# Substitutions in a minibinder against a Kentron PIN domain protein

The target is a predicted nucleic acid-binding protein with a PIN domain, from unclassified Candidatus Kentron.

Target sequence: MTEYVFDTSALLSYIEDEEGAETIADLLGKALDGEISIFISTITAIEFFSASVKKQGWAVAKERLEQMEDLPLIEEPLNSNFRKIIGEMQFEIIDEITAVKRLDFADSCIAGLARSKNAVLVHKDRHFKSVEDEIEQLALPYHEYG

Starting binder, the first template: TIRKLWRELLKLQREFWRYYIEFYARSDDGEELEDPRSYFKEVRKINREAQRAIRRRRRRGDPDSEEEVVREIQEFIRQFRRIMREFRRRIRR

The predicted pose of the binder on its target:
Amino acid sequence: MTEYVFDTSALLSYIEDEEGAETIADLLGKALDGEISIFISTITAIEFFSASVKKQGWAVAKERLEQMEDLPLIEEPLNSNFRKIIGEMQFEIIDEITAVKRLDFADSCIAGLARSKNAVLVHKDRHFKSVEDEIEQLALPYHEYG
Amino acid sequence: TIRKLWRELLKLQREFWRYYIEFYARSDDGEELEDPRSYFKEVRKINREAQRAIRRRRRRGDPDSEEEVVREIQEFIRQFRRIMREFRRRIRR
Repeated sequence: MTEYVFDTSALLSYIEDEEGAETIADLLGKALDGEISIFISTITAIEFFSASVKKQGWAVAKERLEQMEDLPLIEEPLNSNFRKIIGEMQFEIIDEITAVKRLDFADSCIAGLARSKNAVLVHKDRHFKSVEDEIEQLALPYHEYG
Repeated sequence: TIRKLWRELLKLQREFWRYYIEFYARSDDGEELEDPRSYFKEVRKINREAQRAIRRRRRRGDPDSEEEVVREIQEFIRQFRRIMREFRRRIRR
């Protein structure tokens, strides 16, 4: 069974009817049929709500969160089992004492979830290119795929 | 198929949401309209009921339930479109 993790940008692409929304709708259909599982980090849920508040205000954002909660997604809370893998996503480890930052905290949490599940990370965020060798990805197009 | 009908409902949901946001953008000038949240609640209920019907088909797994679910979702699509037309009529002046 193939597992997927949605980044915040993937959810926003679906809800906002942006390019890539039909790809997300196809995955949601497969999840509803039980063919796949789709996870989101609690960080994704938080970012989705925060972005909605910023863009459209509190009342609309609350309704958007309700819309998201109706989707066939599995929200995975952050816990101690993820500490190491999130750090490994945030930093490229060069040697015993050298590490280079490659993702911010939120992206590292989402990438860490994807890595821990051996899942395909679905996103529209080019920052995840920095971990392309670590995590299988489905990058949504800016224009309709084709 | 059921997946095709489900995708049609998802498209309607996203289209409704665009009109809903347009309403909020226009109504801040003191426009007198019914609470638009009632329309949002109705379309959410339709989508939840459609999901429940699809999951019921999956759990039961019998062929007769598929035809039943197809008919249910087609009726949900008709209901959704009626709600969309009514909402669009009310936000136009």

All structures, and all judgments of stronger, weaker or unchanged binding, come from computation rather than measurement.

## W6→F and I91→M

Binder W6, in helix 1, rests against target L32, while I91, in helix 3, has no lasting target contact. What do W6→F and I91→M do together?

Result: The mutant is a better predicted binder and becomes the template. F6 touches target G29 as well as L32, and M91 stays off the interface. The smaller ring may fit better, though neither substitution is tested alone.

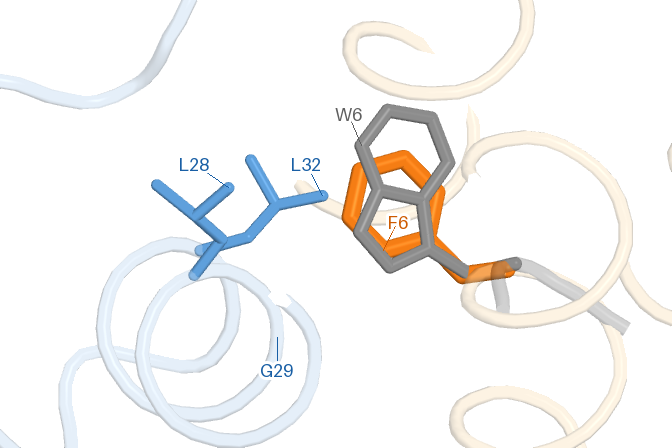
W6→F beside target L28, G29 and L32, with the old side chain gray, the new one orange and target residues blue. These views use one predicted model apiece and draw its polar contacts as dashes; some don't hold up in repeat predictions, and the text doesn't count them.

## R14→A and R37→E

Binder R14, in helix 1, touches target Y14 and A21 and forms salt bridges with target D17 and E22. Binder R37, in helix 2, pairs with target E63. How do R14→A and R37→E fare?

Result: The calculation strongly disfavors them and finds no reliable bound arrangement. Lost salt bridges and repulsion from target E63 could both contribute.

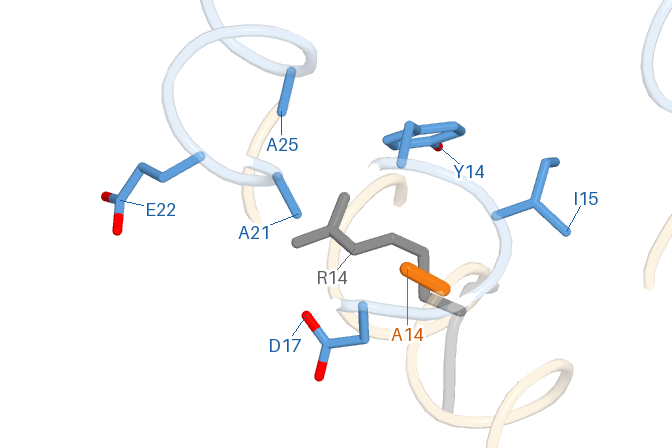
R14→A near target Y14, D17, A21 and E22.

## R3→H and R37→T

Binder R3, in helix 1, pairs with target D33 and E35, as binder R37 does with target E63. What follows from R3→H with R37→T?

Result: This is a far poorer predicted binder. H3 hydrogen-bonds to target D33 and T37 only grazes target E63. Losing all three salt bridges is a plausible cause.

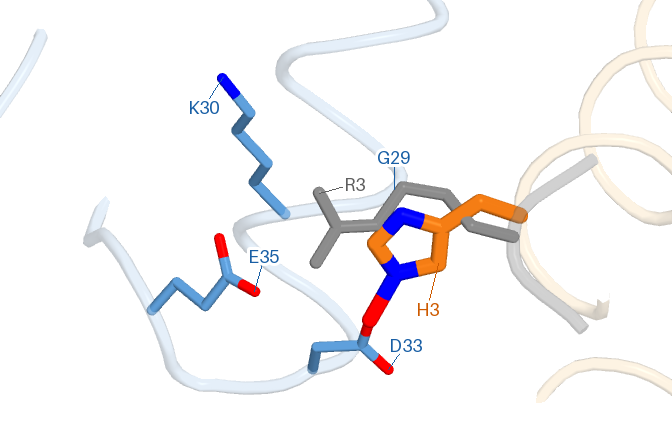
R3→H near target G29, K30, D33 and E35.

## R37→K

Binder R37 forms a salt bridge with target E63. What does R37→K, which keeps the charge, do?

Result: Predicted binding is about the same, and the template stays. K37 hardly reaches target E63, suggesting that this bridge is dispensable.

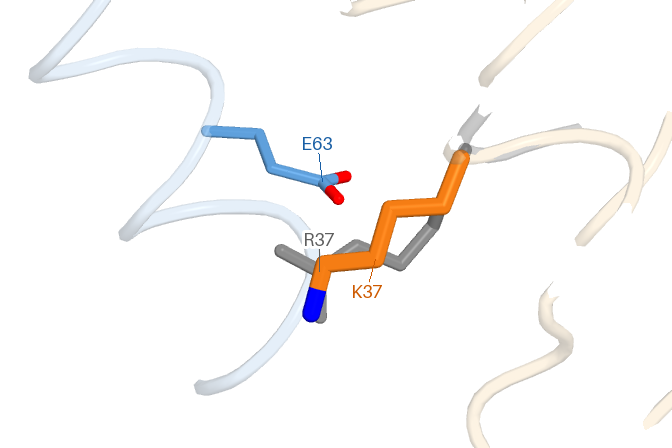
R37→K beside target E63.

## R14→N

Binder R14 lies against target Y14 and A21 and pairs with target D17 and E22. What happens with R14→N alone?

Result: The mutant is strongly disfavored, with no dependable model of the complex. Short, neutral asparagine probably lacks the reach and charge this acidic patch needs.

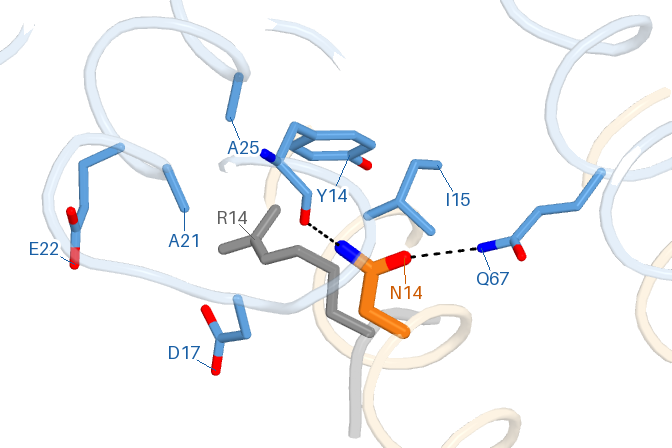
R14→N near target Y14, D17, A21 and E22.

## F6→S

Binder F6 covers target G29 and L32. How does F6→S compare?

Result: Serine makes a poorer predicted binder. It still touches target L32 and adds a hydrogen bond to target D33, which apparently cannot replace the ring's nonpolar surface.

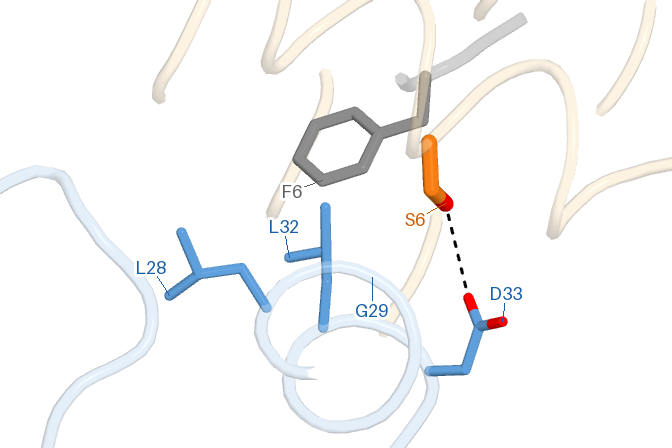
F6→S near target L28, G29, L32 and D33.

## I21→V

Binder I21, in helix 1, leans on target Q56. What is the effect of I21→V, one carbon smaller?

Result: The calculation favors this mutant, which becomes the template. V21 still touches target Q56, so the contacts do not explain the gain.

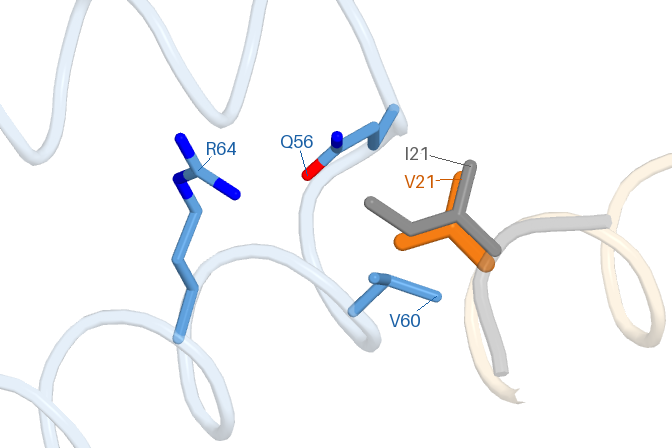
I21→V near target Q56, V60 and R64.

## R7→H and Q51→L

Binder R7, in helix 1, touches target A25 and pairs with target D26. Binder Q51, in helix 2, touches target L32 and hydrogen-bonds to the backbone of target D70. What do R7→H and Q51→L bring?

Result: Together they give a much poorer predicted binder. Both positions keep their packing, but the salt bridge and hydrogen bond disappear. Either loss could matter.

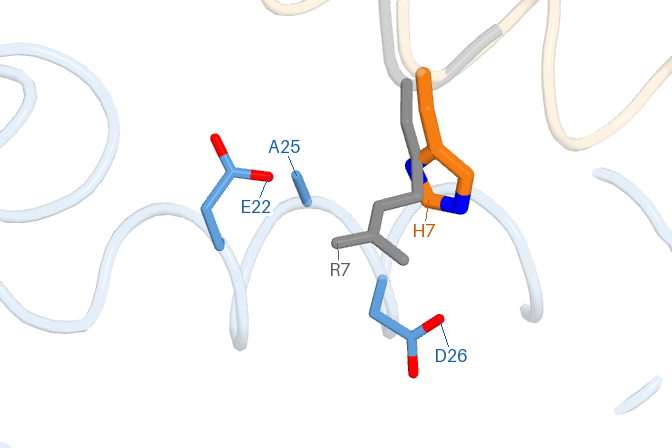
R7→H near target E22, A25 and D26.

## W17→D

Binder W17, in helix 1, spreads over target V60, E63, R64 and Q67. How does W17→D fare?

Result: It is a better predicted binder and the new template. Binder D17 touches target I15 and forms a salt bridge with target R64. Binder Y20 and V21 now reach target V60, and binder Y24 reaches target A59. Aspartate likely supplies a matching charge while letting its neighbors settle closer.

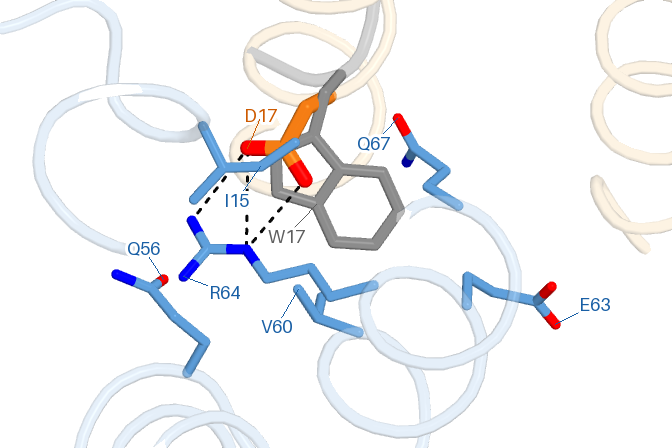
W17→D near target I15, V60, E63, R64 and Q67.

## E66→D

Binder E66, in helix 3, makes no persistent target contact. Does E66→D matter?

Result: The calculation has no clear preference, so the template is kept. The shorter acid also stays off the interface, which probably explains the tie.

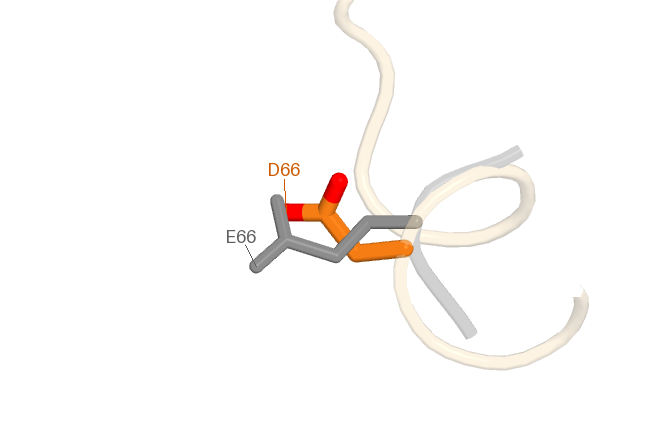
Binder E66→D, with no target residue close enough to draw.

## R44→N

Binder R44, in helix 2, forms salt bridges with target E66 and D70. What comes of R44→N?

Result: A far poorer predicted binder emerges, one that cannot be placed on the target with confidence. The two acids probably need a long, positive partner.

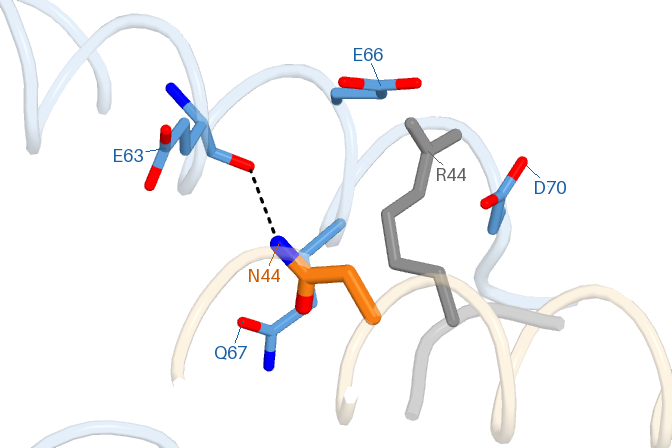
R44→N near target E63, E66, Q67 and D70.

## Y20→L and Y24→E

In helix 1, binder Y20 touches target V60 and E63, and binder Y24 touches target A59 and V60. What do Y20→L and Y24→E change?

Result: The pair is disfavored by the calculation. Both positions keep their partners, but binder F40 loses contact with target E66 and Q67. Aromatic rings may cover this partly nonpolar patch better, though the two effects cannot be separated.

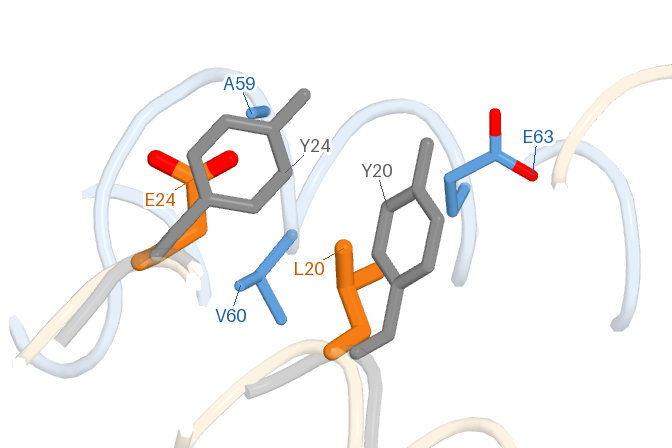
Y20→L and Y24→E near target A59, V60 and E63.

## I54→L

Binder I54, in helix 2, sits against target L32. What happens when I54→L moves the side chain's branch point?

Result: The calculation strongly disfavors it. L54 still touches target L32, but binder R55 no longer does, and binder R44 loses its bridge to target D70. The new shape may shift how helix 2 sits.

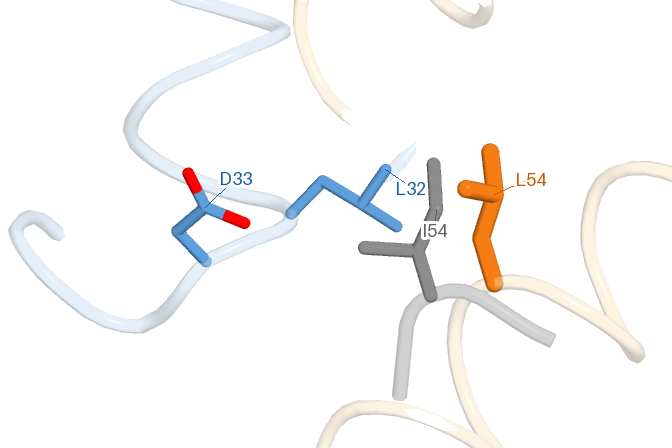
I54→L beside target L32 and D33.

## V21→T

Binder V21 touches target Q56 and V60. What does V21→T, similar in shape but polar, do?

Result: Predicted binding is essentially unchanged, and the template keeps valine. T21 only brushes target Q56, V60 and R64. Since valine also outdoes isoleucine, small size may count for more here than close packing.

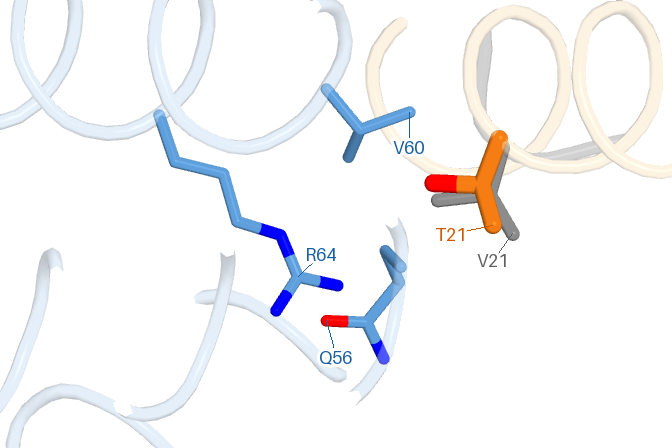
V21→T near target Q56, V60 and R64.

## L10→K

Binder L10, in helix 1, nestles against target A25 and L28. How does L10→K compare?

Result: The mutant is a much poorer predicted binder, without a trustworthy bound model. Burying a charge against these nonpolar residues is the likely cost.

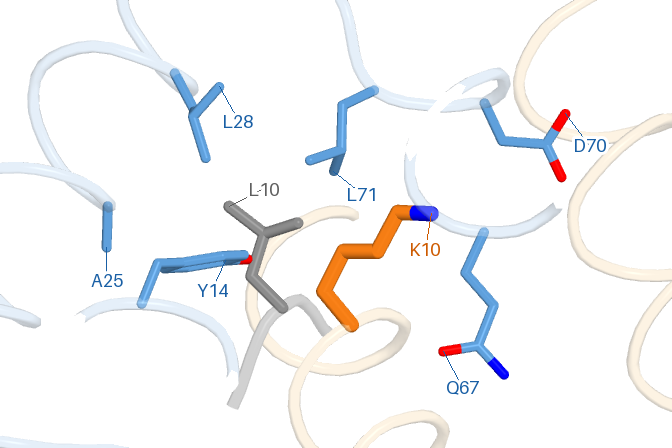
L10→K near target Y14, A25, L28 and L71.

## Q51→V and R55→V

Binder Q51 and R55, in helix 2, both touch target L32, and Q51 hydrogen-bonds to the backbone of target D70. What follows from Q51→V with R55→V?

Result: They are heavily disfavored, and the calculation settles on no convincing complex. Valine's side chain cannot make the hydrogen bond and may be too short at either position.

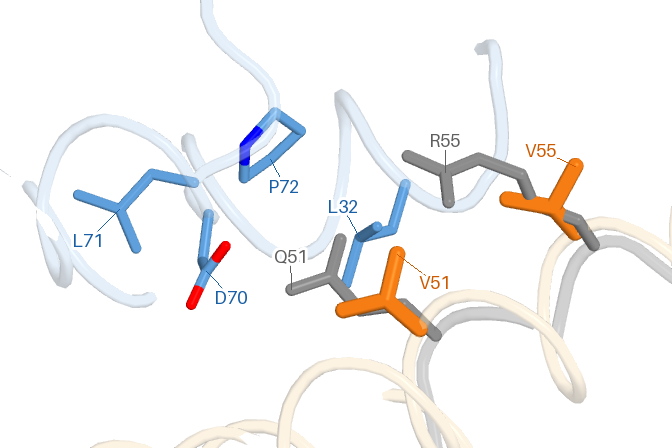
Q51→V and R55→V near target L32, D70, L71 and P72.

## Q51→A

Binder Q51 contacts both target L32 and the backbone of target D70. What does Q51→A do alone?

Result: Alanine gives a poorer predicted binder. It touches target L32 but lacks the hydrogen bond. No replacement tried here can form that bond, which suggests it matters.

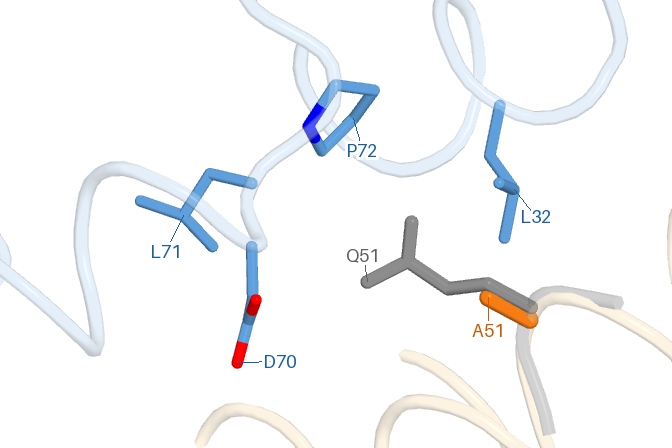
Q51→A near target L32, D70, L71 and P72.

## The final template: W6→F, W17→D, I21→V and I91→M

The best design carries these four substitutions. It is a far better predicted binder than the start, with a confidently modelled interface.

Final sequence: TIRKLFRELLKLQREFDRYYVEFYARSDDGEELEDPRSYFKEVRKINREAQRAIRRRRRRGDPDSEEEVVREIQEFIRQFRRIMREFRRRMRR

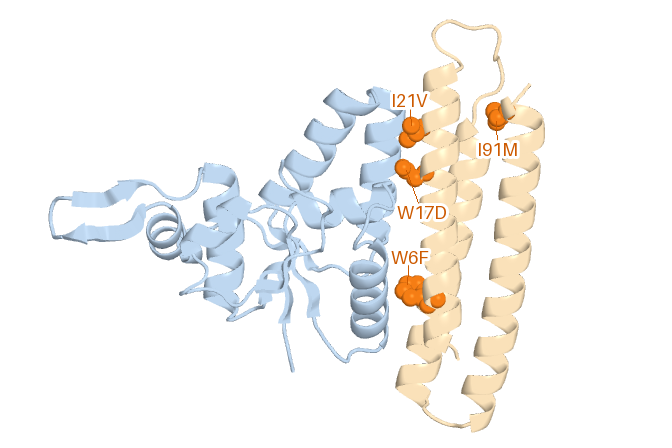
The final complex, with the target pale blue, the binder pale orange and the substituted side chains as orange spheres.

## What this target wants from a binder

The predictions favor long, positive side chains on helices 1 and 2 facing the target's acids. The clearest cases are binder R14, against target D17 and E22, and binder R44, against target E66 and D70. Binder R3 and R7 may help too, though they change only in double mutants, while position 37 tolerates lysine. Opposite target R64, aspartate is favored over tryptophan at binder position 17.

Around target A25, L28, G29 and L32, the calculation prefers nonpolar F6, L10 and I54 on the binder, with Q51 bonding to the target backbone. Near target V60, it favors keeping the binder's Y20 and Y24 pair, with a small valine or threonine at 21.

The predictions argue against short, neutral residues at binder positions 14 and 44, serine at 6, lysine at 10, loss of the hydrogen bond at 51, and even leucine for isoleucine at 54.